# A nanobody against a crab 2-oxo-4-hydroxy-4-carboxy-5-ureidoimidazoline decarboxylase

Target, the decarboxylase from Portuninae: MSHVNSLSDEDFITTFGNLVENCPLVAASVVSCRPFNSLMHLHAEICSFIDELPLKGREGILRGFSMLGLPSLQQTEESRRESKVAGVPELVKSHGTEFNNLNKSYSLKFGFPFVICTWLNKEEDILHGLRSRLHNSPEEELHTGIEEVKKIALLRLKNLVSDDMDSKM

Starting nanobody: QVQLAETGGGLVQPGGARTLSCAASESLSSNTVLGWYRQAPGKPRELVAEINVFGIAIYGDSLKGRFTISRDNAANTVNLQMNNLAPEDTALYYCNALVTTRRYREQYWGQGTQVTVSS

A model of the two together, with the target as the first chain:
């Protein structure tokens, strides 16, 4: 943590600016909360910022994510790596029509893309989650989607810190 | 005001096991980080383990994989399972809760429970 706490404000925001996908505002909002006591402290500040946003702000965070399985030249490196590890290319190959139709139905119903935190080849979990969560109320799915954003942020944070930091998982 | 109460300390033989438990006096927010710290005589307080609401844990470097933290969000408790205890694990063990909001951060500490590993 001492390295993170010693970064300039600019370097901190550059380093952590995609913990929440396409939302560097989150890193900017917590940089002044330094010094952090631990990786979990930094993550807790991020979560608290997100939870205190108004309803439209939390929806805006979800809208910053790309639709799973949709190729894009503007996809972030973090998003591309996570999709590959989760087995999304294999899912598109084996169940592409259903997966794409469910994604479109989800986005139409809720006004934001389907967000799920996975890190291994979990094709069944992704499809099952998409099928089942489509039936949630808008209020339930906003909450569920934001909880997945928080998990993604923690995993991204662990990856960034594990290279040169004294953290253990 | 959150109050934390540790239980499970005491005298343990080398190689033994012990489970510490900590109960919070009230329901904790979903952003609360629960953890265990320890302080041996003449040493600074050090992190043993932390766990968030998702059950994701971080451990201190000195533990050699012998300790496991868990939490029960419904019961407002956090537990530390300690295995293969050695004399260097002798310390006062503190429960900790880090409660955060956008403008507010509070750490709450228990009174500590002594674990003594006899040589």

The site is mostly helical, spanning target residues 33–52 and 147–158. The nanobody, numbered sequentially, meets it with all three CDRs. Its V33, E50, N52, I56 and I58 gather around the target's M40, while CDR3 lies along the target's H41, A44, E45, S48 and E52.

All structures and binding effects here are a prediction model's plausible guesses, and none has been measured. Each mutant is built from the best design so far, the incumbent, and compared with it.

## S30N

Swapping S30 for asparagine leaves the ranking about the same. This CDR1 serine only grazes the target's D51 and K150, and asparagine finds no lasting partner. The target's S48 trades hydrogen bonds with binder N31 and T100 for one with the R102 backbone, to no net benefit. The starting design stays.

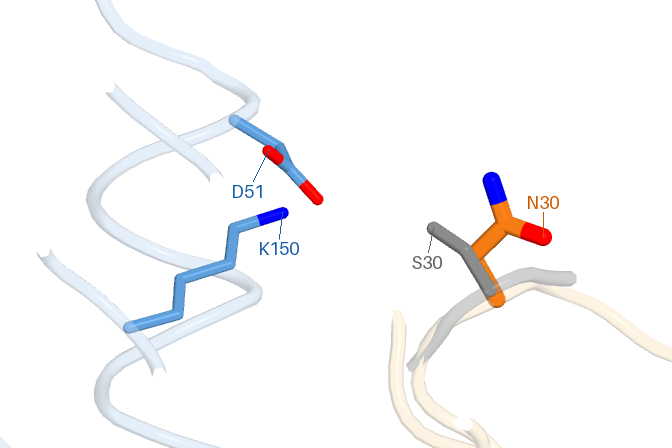
S30N near target D51 and K150, with the old side chain gray, the new one orange and target residues blue. In every panel, a dashed line is a polar contact in that particular model; the text goes by what most predictions agree on, which may be fewer bonds.

## N52Y and L98Y

The double swap N52Y and L98Y ranks worse. In the incumbent, N52 of CDR2 rests against target M40, and L98 of CDR3 against target H41. The mutant cannot be placed reliably. Either bulky ring might crowd the interface, but their effects cannot be separated, and both are dropped.

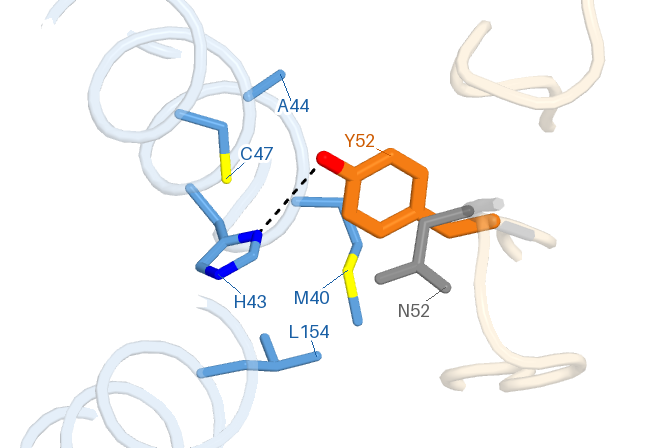
N52Y with target M40, H43, A44, C47 and L154.

## R102G

R102G is disfavored by the calculation. This CDR3 arginine lies against target E52, forming a salt bridge and a backbone hydrogen bond. With glycine, the model settles on no dependable binding mode, perhaps because the loop loses an anchor and gains flexibility. Arginine is retained.

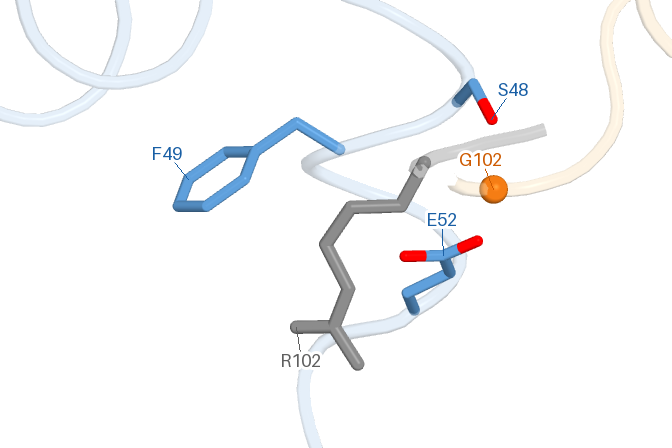
R102G with target S48, F49 and E52.

## T100V

With T100V, the modelled interaction gets stronger. Valine keeps threonine's branched shape and its contacts with target A44 and E45, but replaces the hydroxyl with a methyl. Hydrogen bonds to target S48 from this CDR3 position's backbone and from binder N31 disappear, so the gain plausibly comes from a more nonpolar fit against the helix. This mutant becomes the incumbent.

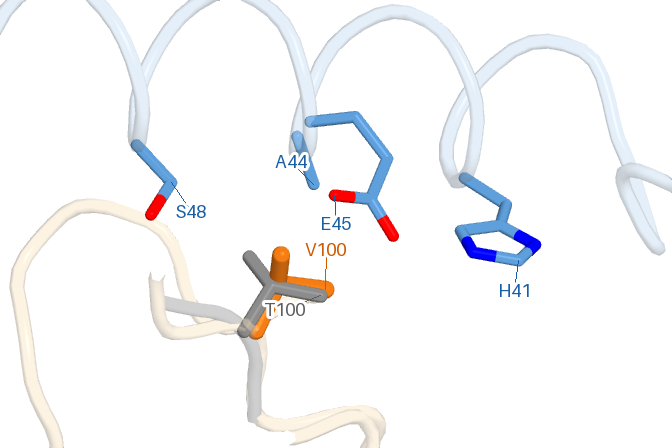
T100V with target H41, A44, E45 and S48.

## I58L and Q107E

Together, I58L and Q107E outperform the incumbent in silico. In CDR2, leucine keeps isoleucine's contacts with target L39 and M40 and also reaches K158. In CDR3, residue 107 only brushes target N37 before and after. Binder N31 gains a hydrogen bond to the backbone of target A44. Leucine's reach could matter, as could the added negative charge, but neither is tested alone. Both swaps are carried forward.

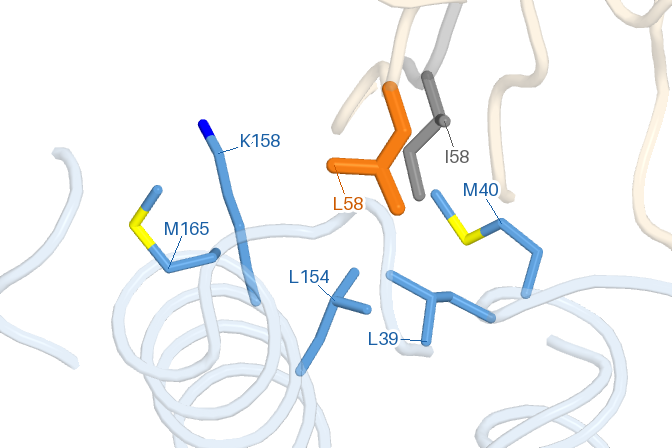
I58L with target L39, M40, L154, K158 and M165.

## I56F

The calculation is essentially indifferent to I56F. In the incumbent, this CDR2 isoleucine meets target W119, K151 and L154. Phenylalanine keeps W119 and L154 and exchanges K151 for M40 and K158, while binder L58 loses K158. The larger hydrophobe seems to redistribute contacts without improving the fit, and isoleucine stays.

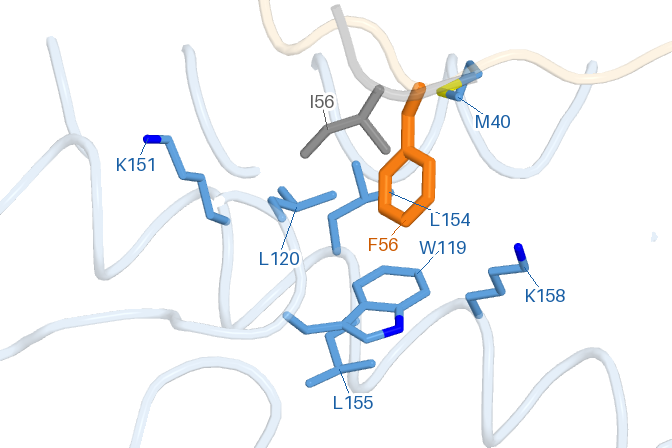
I56F with target M40, W119, K151, L154 and K158.

## A57Y

A57Y ranks far worse and is discarded. Alanine and tyrosine alike make only glancing contact with target M40. Binder R105 gains target H41, but the N31 bond to target A44 and the L58 contact with target K158 are lost. The ring may disturb CDR2 indirectly, though the contacts do not explain so large a drop.

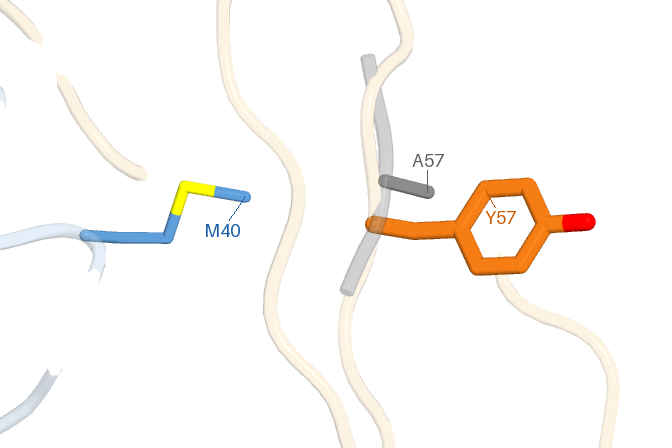
A57Y beside target M40.

## R105F

R105F is computed to be strongly unfavorable. The CDR3 arginine lies along target E45 and forms a salt bridge with it. Phenylalanine cannot pair with a carboxylate, and the mutant has no trustworthy placement. The charge pair probably helps locate the loop, so arginine remains.

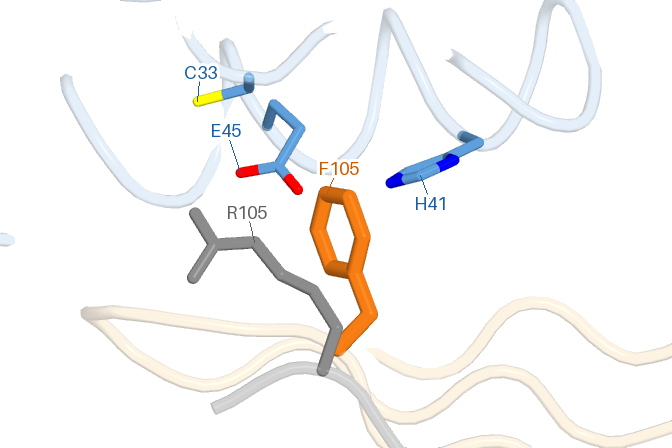
R105F laid onto the earlier design's pose, with target C33, H41 and E45.

## V100S

V100S underperforms badly in silico. Valine sits against target A44 and E45, whereas serine leaves the binding mode uncertain. The order of valine, then threonine, then serine suggests that this spot rewards branched, nonpolar bulk. Valine is kept.

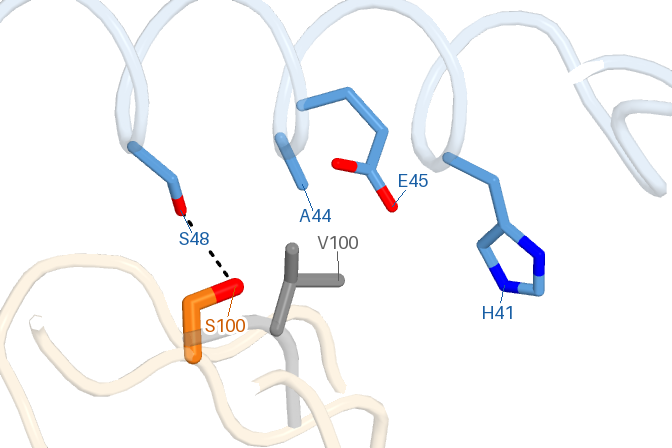
V100S with target H41, A44, E45 and S48.

## L58Y

The modelled interaction gets much weaker with L58Y. Leucine spans target L39, M40 and K158, but tyrosine retains only M40. A long, flat ring apparently cannot settle where an aliphatic side chain fits. The incumbent stands.

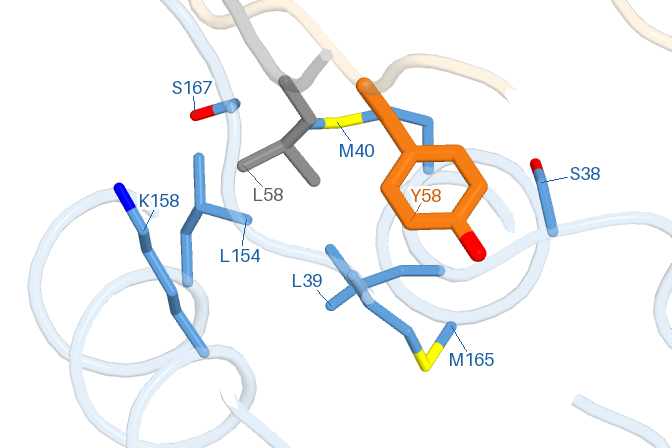
L58Y with target L39, M40, L154 and K158.

## N52M

The calculation strongly disfavors N52M. Methionine touches target M40 as asparagine does, but binder F54 gives up target E147 and K150 for H43, and binder N31 loses its bond to target A44. The longer side chain may push its neighbors out of place. Asparagine stays.

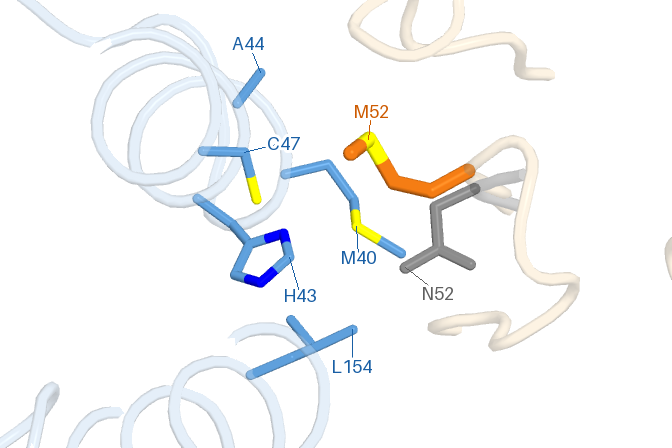
N52M with target M40, H43, A44, C47 and L154.

## E50V

E50V ranks much worse and is set aside. Valine preserves this CDR2 position's contact with target M40 but cannot replace glutamate's hydrogen bond to target S38. The binder's N31 bond to target A44 and R102 salt bridge to target E52 also vanish. Glutamate may help fix the orientation of the whole nanobody.

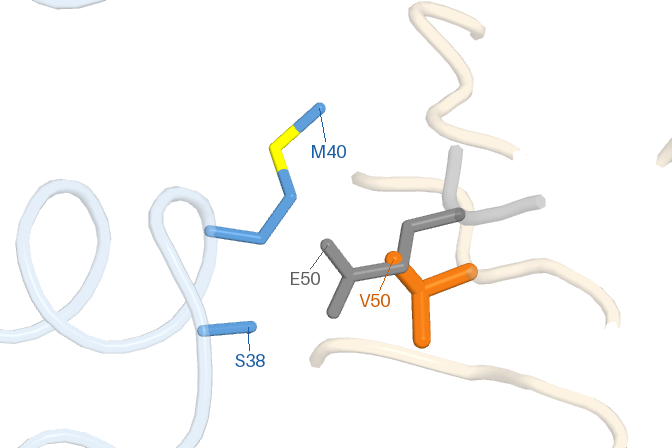
E50V with target S38 and M40.

## R102G, with V100, L58 and E107 present

On this background, R102G is favored by the calculation. Glycine surrenders all of arginine's contacts with target E52, including the salt bridge, while keeping a backbone hydrogen bond to target S48. The same swap ranked worse in the starting design. The intervening swaps may secure the pose enough to make arginine dispensable, although the contacts do not show why glycine does better. This mutant takes over as incumbent.

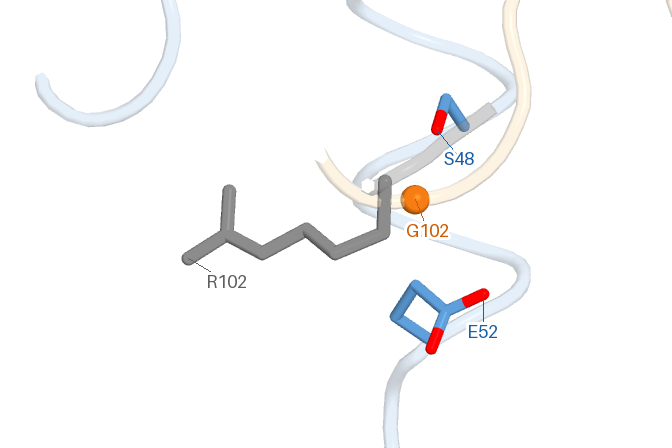
R102G with target S48 and E52.

## T101P

T101P is computed to be highly unfavorable. Neither residue does more than skim target S48, but binder R105 loses its salt bridge to target E45 and bonds instead to the backbone of target P35. Proline restricts the backbone and may reshape CDR3, misdirecting the arginine. Threonine is retained.

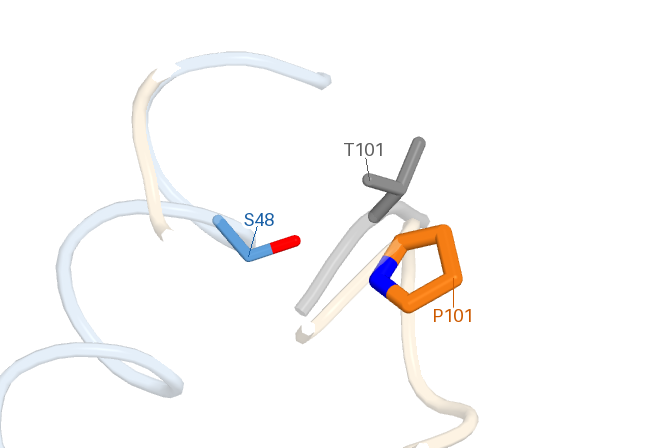
T101P beside target S48.

## F54Y

F54Y underperforms the incumbent in silico. The CDR2 phenylalanine lies against target E147, K150 and K151. Tyrosine adds a hydrogen bond to E147 but loses K150, and binder E50 gains a bond to the backbone of target M40. The new bonds may not repay the lost contact and the cost of stripping water from a hydroxyl. Phenylalanine stays.

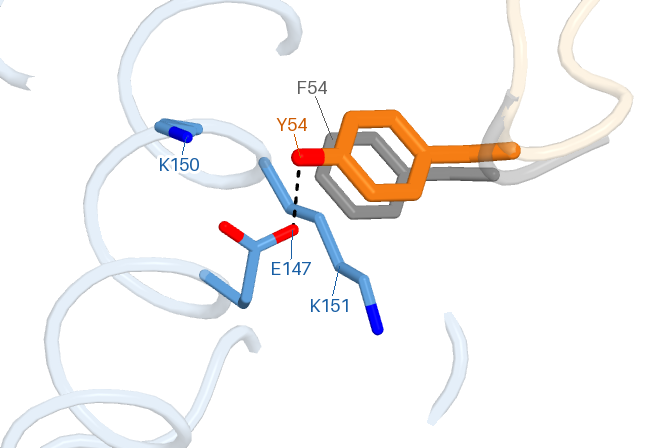
F54Y with target E147, K150 and K151.

## N52I

The calculation ranks N52I far worse. Isoleucine still touches target M40, and binder N31 gains contact with target C47, so the contacts offer no clear cause. Taken with N52M, the result suggests a need for asparagine's compact, polar side chain. The swap is not adopted.

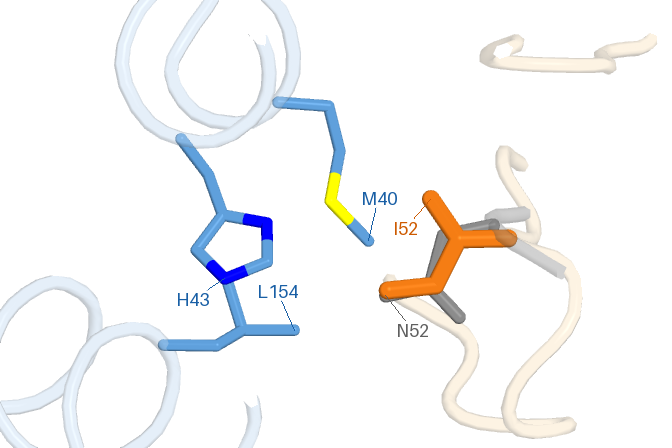
N52I with target M40, H43 and L154.

## The resulting design

The best design carries I58L, T100V, R102G and Q107E. It ranks far better than the start, and its predicted interface is moderately confident.

Final nanobody: QVQLAETGGGLVQPGGARTLSCAASESLSSNTVLGWYRQAPGKPRELVAEINVFGIALYGDSLKGRFTISRDNAANTVNLQMNNLAPEDTALYYCNALVVTGRYREEYWGQGTQVTVSS

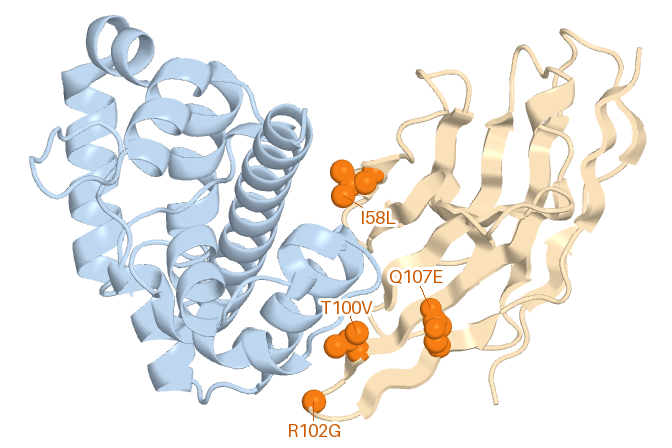
The whole final complex, with the target pale blue, the binder pale orange and side chains that differ from the start as orange spheres.

## What this target wants

The predictions favor close, modestly sized contacts around target M40, supplied by binder V33, N52 and L58, with L58 extending to target L39 and K158. Binder 54 suits a plain aromatic ring against target E147, K150 and K151, while 56 accepts isoleucine or phenylalanine against target W119 and L154. In CDR3, L98 covers target H41, and 100 prefers a branched hydrophobe against target A44 and E45.

The favored polar anchors are binder E50 to target S38 and binder R105 to target E45. Glycine at 102 is favored only with the other adopted swaps present. The calculations argue against removing either anchor, and against larger hydrophobes at 52, tyrosine at 54, 57 or 58, serine at 100 and proline at 101.